Mutating an antibody Fv against a spore coat protein U/FanG domain

Target, a Sphingomonadales spore coat protein U/FanG domain-containing protein (possibly one domain of it): MAFGQTASGVLTVEVTVVSTCSVGSGTLAFGTVDPATGTTAASRVNLNVTCTQGTPFSVGLSDGANATGTQRRMKGASQSQYLAYNLFQDSAGTQRFGNSVTAQRLVGQTGLGATANSIAVYGSIVAGQSAPADVYSDTVPITVYY

Starting Fv: VH: QVQLVQSGAEVKKPGESVKVSCKASGYIFEIYRMHWVRQAPGQGLEWMGWILAGLDRTQYNEKFKGRVTITADKSTSTAYMELSSLRSEDTAVYYCAREKNDEWYWGQGTTVTVSS VL: DIQMTQSPSSLSASVGDRVTITCKASQNINNYLAWYQQKPGKAPKLLISSASTLQSGVPSRFSGSGSGTDFTLTISSLQPEDFATYFCQQVYILPFTFGQGTKVEIK

A model of the two together, with the target as the first chain:
Amino acid sequence: MAFGQTASGVLTVEVTVVSTCSVGSGTLAFGTVDPATGTTAASRVNLNVTCTQGTPFSVGLSDGANATGTQRRMKGASQSQYLAYNLFQDSAGTQRFGNSVTAQRLVGQTGLGATANSIAVYGSIVAGQSAPADVYSDTVPITVYY
Amino acid sequence: QVQLVQSGAEVKKPGESVKVSCKASGYIFEIYRMHWVRQAPGQGLEWMGWILAGLDRTQYNEKFKGRVTITADKSTSTAYMELSSLRSEDTAVYYCAREKNDEWYWGQGTTVTVSS
Amino acid sequence: DIQMTQSPSSLSASVGDRVTITCKASQNINNYLAWYQQKPGKAPKLLISSASTLQSGVPSRFSGSGSGTDFTLTISSLQPEDFATYFCQQVYILPFTFGQGTKVEIK
Repeated sequence: MAFGQTASGVLTVEVTVVSTCSVGSGTLAFGTVDPATGTTAASRVNLNVTCTQGTPFSVGLSDGANATGTQRRMKGASQSQYLAYNLFQDSAGTQRFGNSVTAQRLVGQTGLGATANSIAVYGSIVAGQSAPADVYSDTVPITVYY
Repeated sequence: QVQLVQSGAEVKKPGESVKVSCKASGYIFEIYRMHWVRQAPGQGLEWMGWILAGLDRTQYNEKFKGRVTITADKSTSTAYMELSSLRSEDTAVYYCAREKNDEWYWGQGTTVTVSS
Repeated sequence: DIQMTQSPSSLSASVGDRVTITCKASQNINNYLAWYQQKPGKAPKLLISSASTLQSGVPSRFSGSGSGTDFTLTISSLQPEDFATYFCQQVYILPFTFGQGTKVEIK
């Protein structure tokens, strides 16, 4: 019985998985409203945030492109007129969804890997505003902190 | 630091088109309106239109109806203004300007000369 | 369109003088008025927004007042760097329009 000589060694194979997050865009549409009435218009949108499994994150919403102080406003397309609105973390409108201070961020979120976290954003138009007929819009950057 | 850097001077003949670029940096390009304004030699300023790249929306001064096209490329943070069917009275300095809360920040201007 | 009429079209002044420039809108524009300074070969520089809001980095000798149709830019004590052309602009309704300008020259 004849054996050849052998030599052996160890190959170490490694990978590092890093935490990453991404966020999709969304549109919160109030539809057609008459802001001069005493009725507050409300709407909602869900944003999709995808983060690596187990990654804790928070979400901030800017005050938008048209804010005065911390009051969010939409701007008319054909006239420089503004329509005040608010964004909230809750349907009752008690928790501002912002980013001007850390307390305004949505917290307590954990990444689900390939499954997105669906983040509700509640909007309302302040009642009793005088604004001419126009299309009013704002753009609100979203920041995910992880 | 907000910067708006425009393309270089152009010399054109009547009937041609010109496309001026405006590259933005130092802010979130797609959420603020970008305006185009021109100034003919010895004349006042004339608003041409705006684009809001994040919503793919434009508004134009009716005076330029059918001759001006304003576009943007979000991936390069660059706005464009194209003026077609050029006439000698289109000779002007063309400015881009970013609007934030009714405050305009202007590019350096692009001289377009239309001569036969 | 809203016509913006500036006066005077030019003025001569000395360093230290108080300079007043007016701008009249052809219809009510509330406070949606801006004032610009432009030096030869340069882009306009924003001085005042919303009729009276002084921009960051603009000297306090500049002030704006007025609402509705009548607006005023004031330079309380003219400095050598203030010799330029000044424009008003309405930002109330499209198309946005500018005054014809006021040239401030050294006496």

The site spans the target's loop residues A65 to A67 and A77 to S80, the neighbouring strand residues R73, K75, G76, Q81 and Y82, and a loop stretch presenting V135, S137, T139 and P141. Antibody residues carry the prefix VH or VL and are numbered sequentially along each chain; unprefixed residues belong to the target. All structures and effects on binding are computed, and none is measured. Each step is compared with the baseline, the best design up to that point.

1. VH R57->Q/VL I93->Y. In CDR-H2, VH R57 grazes V135 and S137, while VL I93 in CDR-L3 packs against Q79. The pair is predicted to be strongly deleterious. No reliable binding pose emerges, so contacts cannot show whether the lost charge or the added ring is responsible.

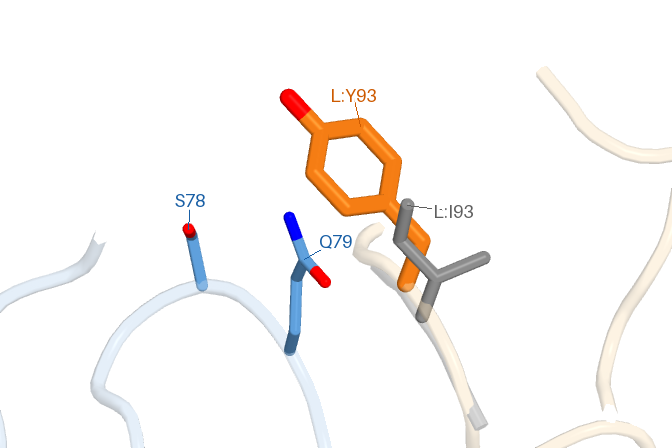
VL I93->Y beside S78 and Q79, with the old side chain in gray, the new one in orange and target residues in blue. These views use one predicted model apiece and draw its polar contacts as dashes; the text counts only contacts that most of the models share.

2. VH I31->Y/VH N101->Y. VH I31 in CDR-H1 rests on T139 and P141, and VH N101 in CDR-H3 hydrogen-bonds to the A67 backbone. Predicted binding is much weaker. The variant has no dependable pose; either tyrosine may be too large for its place.

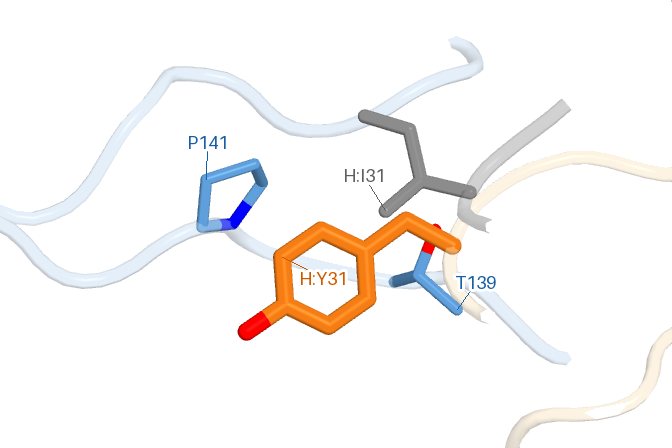
VH I31->Y with T139 and P141.

3. VH Q59->W/VL V91->F. VH Q59 in CDR-H2 only brushes A77, and the backbone of VL V91 in CDR-L3 hydrogen-bonds to S80. This variant scores above the baseline and replaces it. VH W59 lies against A77 and S78, and VL F91 keeps the backbone bond, although VL Y32 loses its bond to the S80 backbone. A broad indole plausibly suits these small, exposed residues, but its effect is not separated from that of the phenylalanine.

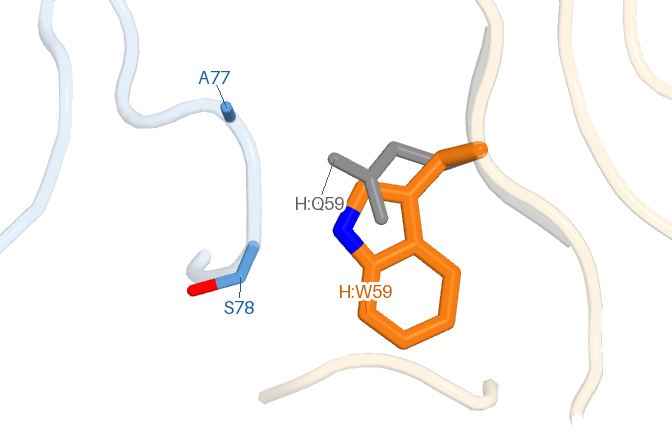
VH Q59->W with A77 and S78.

4. VL I93->F/VL F96->N. Both lie in CDR-L3, where VL I93 packs against Q79 and VL F96 skims S80. The combination is predicted to be deleterious. VL F93 still meets Q79, whereas VL N96 makes no lasting target contact. Removing the ring at VL 96 may loosen the loop, or a ring at VL 93 may fit poorly, as it may have in step 1.

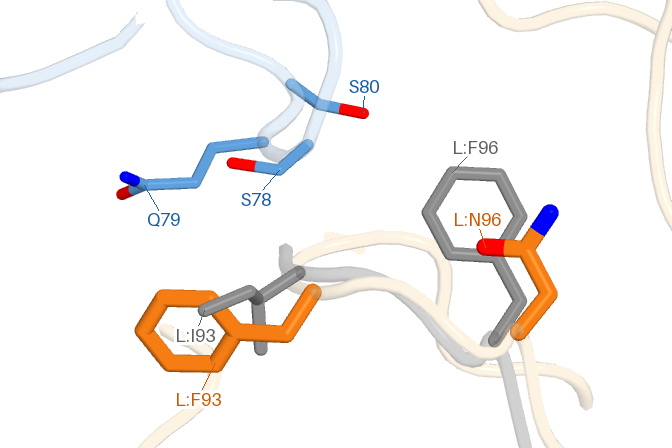
VL I93->F/VL F96->N with S78, Q79 and S80.

5. VL L94->V. This CDR-L3 leucine packs against S78 and shares a backbone-to-backbone hydrogen bond with it. Predicted binding is stronger, and the valine enters the baseline. It preserves both interactions. Elsewhere, the VH I31 backbone bonds to T139, VH L52 packs on T139, and VL Y32 regains its bond to the S80 backbone. Here a single mutation earns the credit, perhaps because the shorter side chain lets the whole Fv settle more closely.

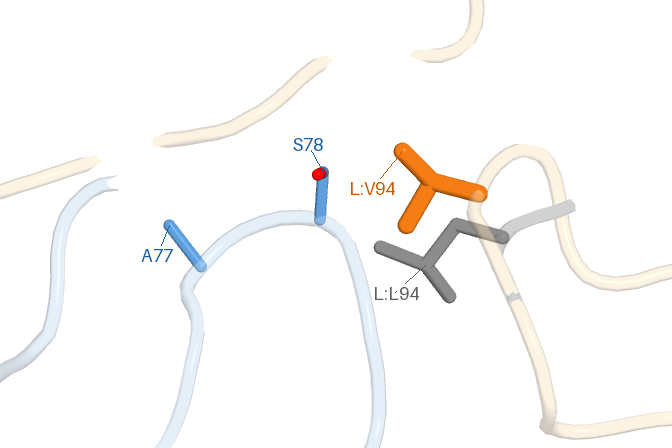
VL L94->V with A77 and S78.

6. VH D102->L/VL F91->I. VH D102 in CDR-H3 forms a salt bridge with K75 and a hydrogen bond with Y82; VL F91 binds S80 through its backbone. The pair is predicted to be neutral, and the baseline stands. VL I91 keeps the backbone bond, but VH L102 only grazes K75, S80 and Y82. The aspartate's interactions thus seem dispensable here, possibly because an exposed ion pair barely repays the cost of shedding water.

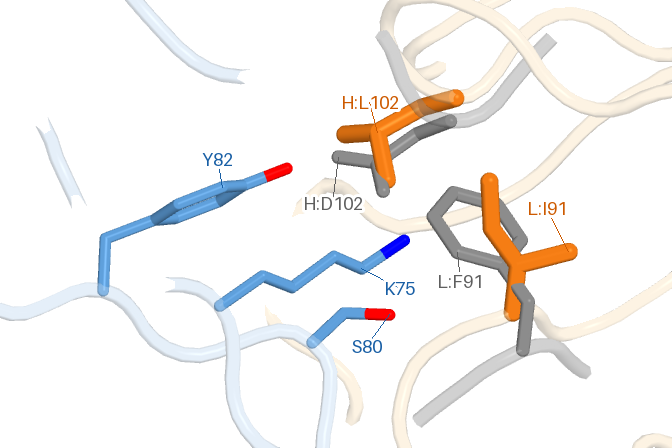
VH D102->L/VL F91->I with K75, S80 and Y82.

7. VL F91->Y/VL V94->I. The backbones of these residues bond to S80 and S78 respectively, and the valine also packs on S78. The variant scores level with the baseline and is not retained. All these interactions persist, though VH W59 no longer packs on S78. Main-chain bonds can survive a change of side chain, which may explain the tolerance.

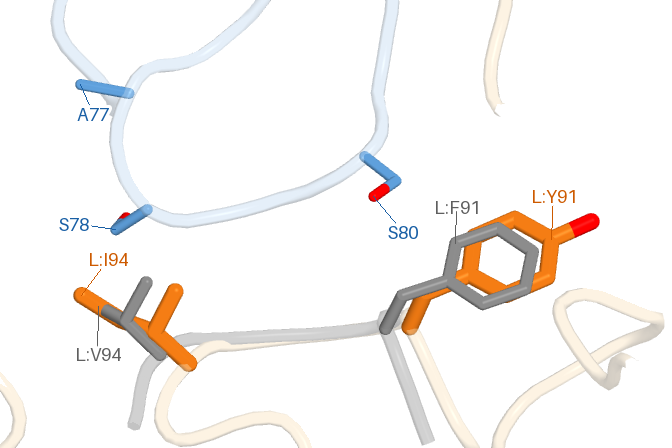
VL F91->Y/VL V94->I with A77, S78 and S80.

8. VL F91->I/VL I93->D. VL F91 supplies a backbone bond to S80, and VL I93 covers Q79. The result scores far below the baseline, with no credible pose. Since VL I91 is tolerated in step 6, the aspartate is the likelier cause: it puts a charge where a nonpolar side chain had packed.

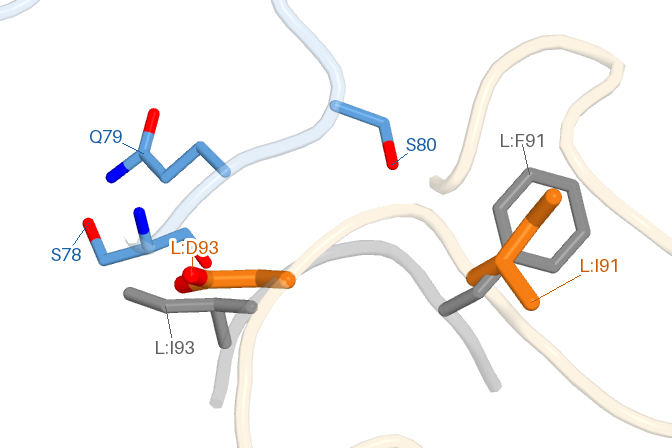
VL F91->I/VL I93->D with S78, Q79 and S80.

9. VH G54->A/VL Y32->K. VH G54 in CDR-H2 has no stable target contact, while VL Y32 in CDR-L1 packs on S80 and bonds to its backbone. The pair is predicted to be beneficial and is carried forward. VH A54 just reaches T139, VL K32 reproduces the tyrosine's interactions, and VH D102 gains a bond to S80. Lost are the bond from VH R33 to the K75 backbone, VH L52 packing on T139, and the VL F91 backbone bond to S80. Alanine may stiffen its loop, and lysine suits a backbone carbonyl, but this mixed exchange does not clearly explain the gain.

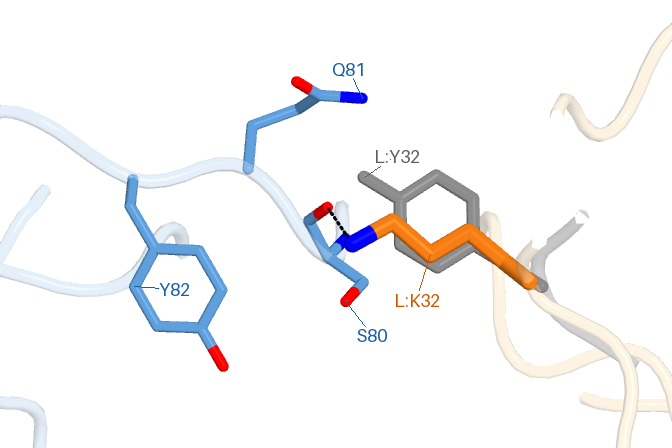
VL Y32->K with S80, Q81 and Y82.

10. VH Y32->W/VH R33->I. In CDR-H1, VH Y32 packs on A65. VH R33 lies against K75, despite their like charges, and bonds to the G76 backbone. Predicted binding is weaker. VH W32 keeps the packing and adds a bond to the A65 backbone, but VH I33 loses steady contact with the target. The arginine's reach and hydrogen bonding probably outweigh its repulsion, though the tryptophan could share the blame.

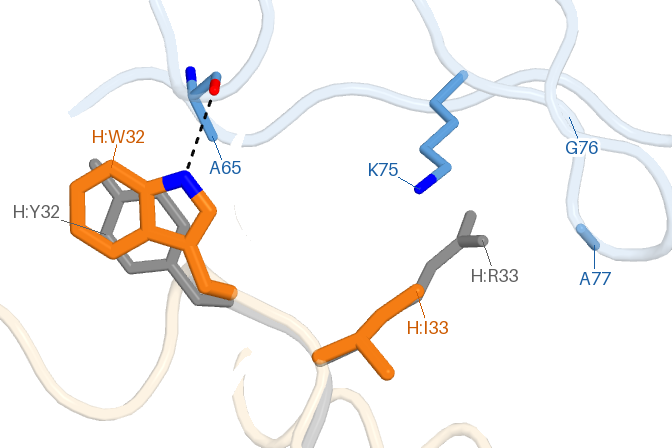
VH Y32->W/VH R33->I with A65, K75, G76 and A77.

11. VH W50->Y/VL Y92->H. VH W50 in CDR-H2 packs on A77, and VL Y92 in CDR-L3 pairs backbone to backbone with S80. The variant scores above the baseline and takes its place. VH Y50 hydrogen-bonds to the A77 backbone, VH R57 now packs on A77, and VL H92 retains the main-chain pairing. The smaller phenol may offer a polar partner while leaving room for the arginine, although the histidine may also contribute.

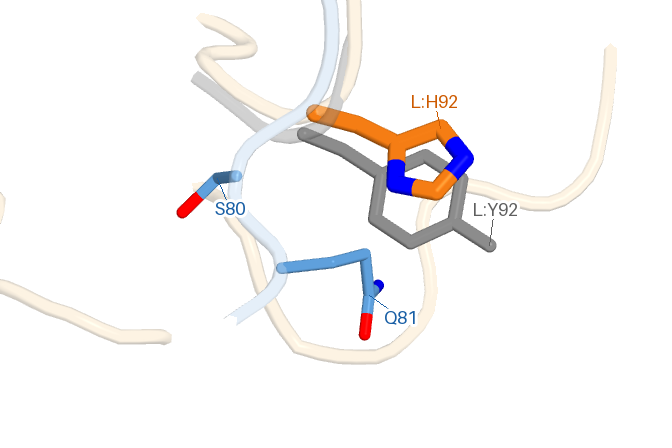
VL Y92->H with S80 and Q81.

12. VH N101->Y/VL V94->L. In this baseline VH N101 lightly touches A65, N66, A67, R73 and Y82, while VL V94 packs on S78 and bonds to its backbone. The prediction is strongly deleterious. VH Y101 makes only glancing contacts, VL L94 keeps the S78 interactions, and VH D102 loses its links to K75 and S80. Restoring leucine undoes step 5, and VH Y101 also features in the large drop of step 2, suggesting that the ring disturbs CDR-H3.

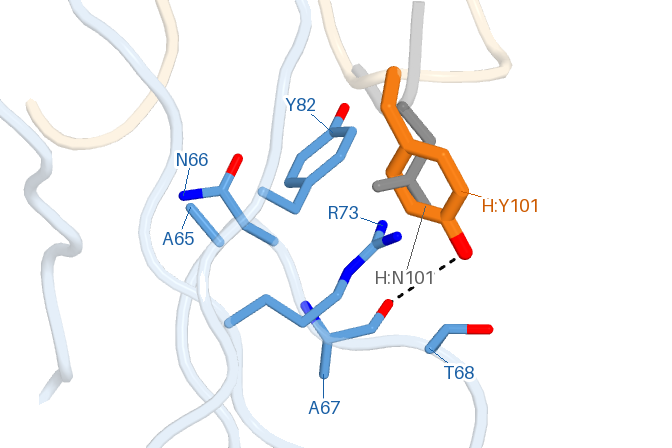
VH N101->Y with A65, N66, A67, R73 and Y82.

13. VH L55->I/VL F96->Y. VH L55 in CDR-H2 brushes S137 and T139, and VL F96 now has no persistent target contact. Predicted binding is essentially unchanged, as is the baseline. VH I55 brushes only S137, and VL Y96 stays out of steady contact. Conservative changes at the margin apparently matter little.

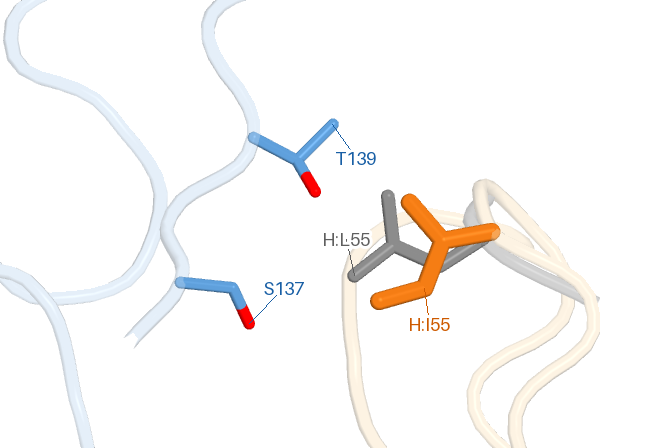
VH L55->I with S137 and T139.

14. VH D102->E/VL N30->G. The aspartate forms a salt bridge with K75 and bonds to S80 and Y82; VL N30 in CDR-L1 grazes Q81. The pair is predicted to be neutral and is set aside. VH E102 keeps only the S80 bond, and VL G30 has no stable contact. As in step 6, losing the salt bridge appears to cost little.

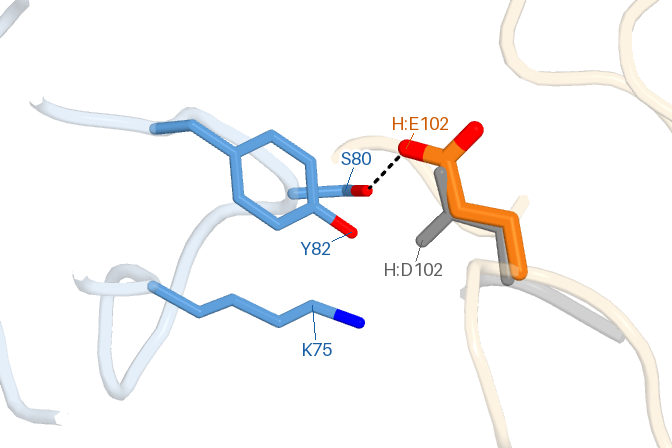
VH D102->E with K75, S80 and Y82.

15. VH D102->E. The same aspartate, linked to K75, S80 and Y82, is now mutated alone. The variant scores on a par with the baseline, which keeps the aspartate. Glutamate bonds to S80 and Y82 and packs against the Y82 ring, perhaps offsetting the missing salt bridge.

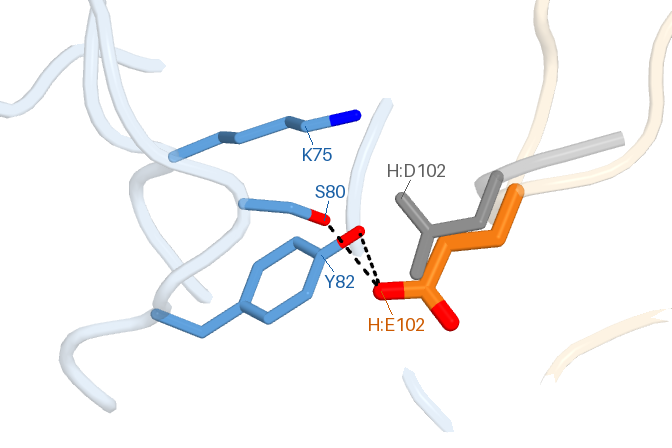
VH D102->E alone, with K75, S80 and Y82.

16. VH L55->Y/VH D102->S. VH L55 lies at the edge of S137 and T139, and VH D102 engages K75, S80 and Y82. Predicted binding is far weaker, and no trustworthy pose is found. Because VH 102 accepts both leucine and glutamate, crowding by the tyrosine is a reasonable suspicion, though serine may simply be too short.

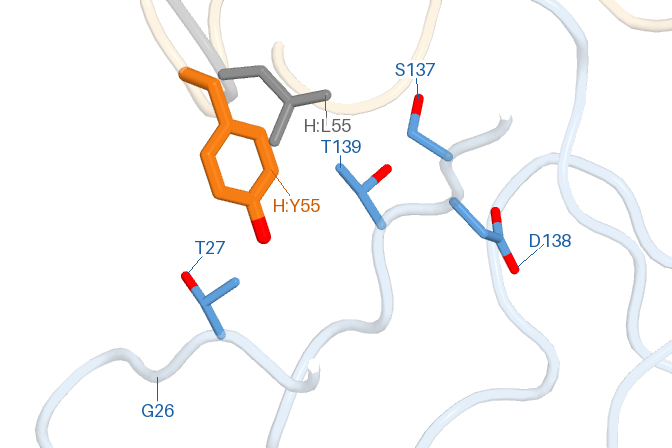
VH L55->Y laid onto the baseline's pose, near S137, D138 and T139.

17. VH I28->S/VH Y32->G. In CDR-H1, VH I28 now only skims P141, while VH Y32 packs on A65. The variant scores far below the baseline. Neither new residue holds a target contact. VH I31 loses its packing on T139 and P141, and VH R57 its packing on A77, although VL F91 regains its backbone bond to S80. Removing both large side chains probably leaves CDR-H1 poorly supported.

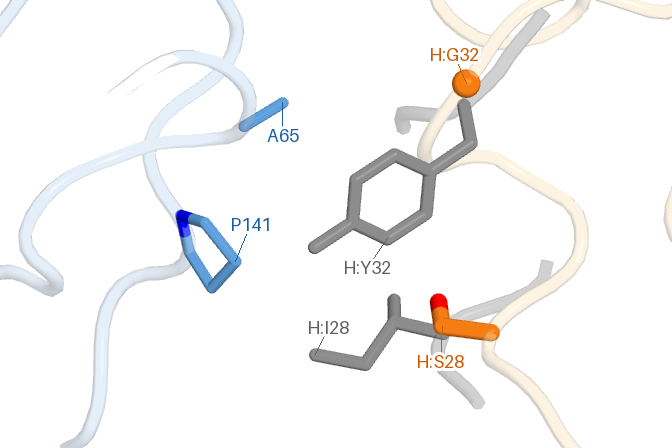
VH I28->S/VH Y32->G with A65 and P141.

The best design is that of step 11, carrying VH W50->Y/VH G54->A/VH Q59->W and VL Y32->K/VL V91->F/VL Y92->H/VL L94->V. Its predicted binding is much stronger than that of the starting Fv, and its interface is modelled with moderate confidence.

Final Fv: VH: QVQLVQSGAEVKKPGESVKVSCKASGYIFEIYRMHWVRQAPGQGLEWMGYILAALDRTWYNEKFKGRVTITADKSTSTAYMELSSLRSEDTAVYYCAREKNDEWYWGQGTTVTVSS VL: DIQMTQSPSSLSASVGDRVTITCKASQNINNKLAWYQQKPGKAPKLLISSASTLQSGVPSRFSGSGSGTDFTLTISSLQPEDFATYFCQQFHIVPFTFGQGTKVEIK

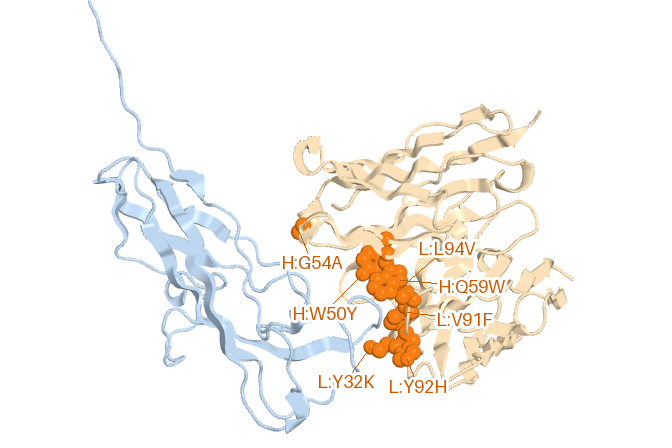
The final complex, with the target pale blue, the Fv pale orange and side chains that differ from the start as orange spheres.

The predictions favor a binder that grips the target's A77 to S80 loop largely through its backbone. VL H92 and VL V94 pair with the main chain, while VH Y50 and VL K32 offer side-chain hydrogen bonds. Packing around this loop comes from a broad ring at VH 59, the arginine at VH 57 (which also bonds to S137), isoleucine at VL 93 and a beta-branched residue at VL 94. Valine over leucine at VL 94 is the only gain traced to a single mutation.

At K75 and G76, the favored arrangement keeps the long hydrogen-bond donor VH R33 and the salt bridge from VH E99, which is never mutated. The salt bridge from VH D102 seems replaceable. The patch of A65, T139 and P141 takes nonpolar packing from VH I31, VH Y32 and the small VH A54.

The predictions argue against a ring or negative charge at VL 93, tyrosine at VH 101 and perhaps VH 55, isoleucine at VH 33, and stripping the large side chains from CDR-H1. Each of these cautions rests on paired mutations and remains an inference.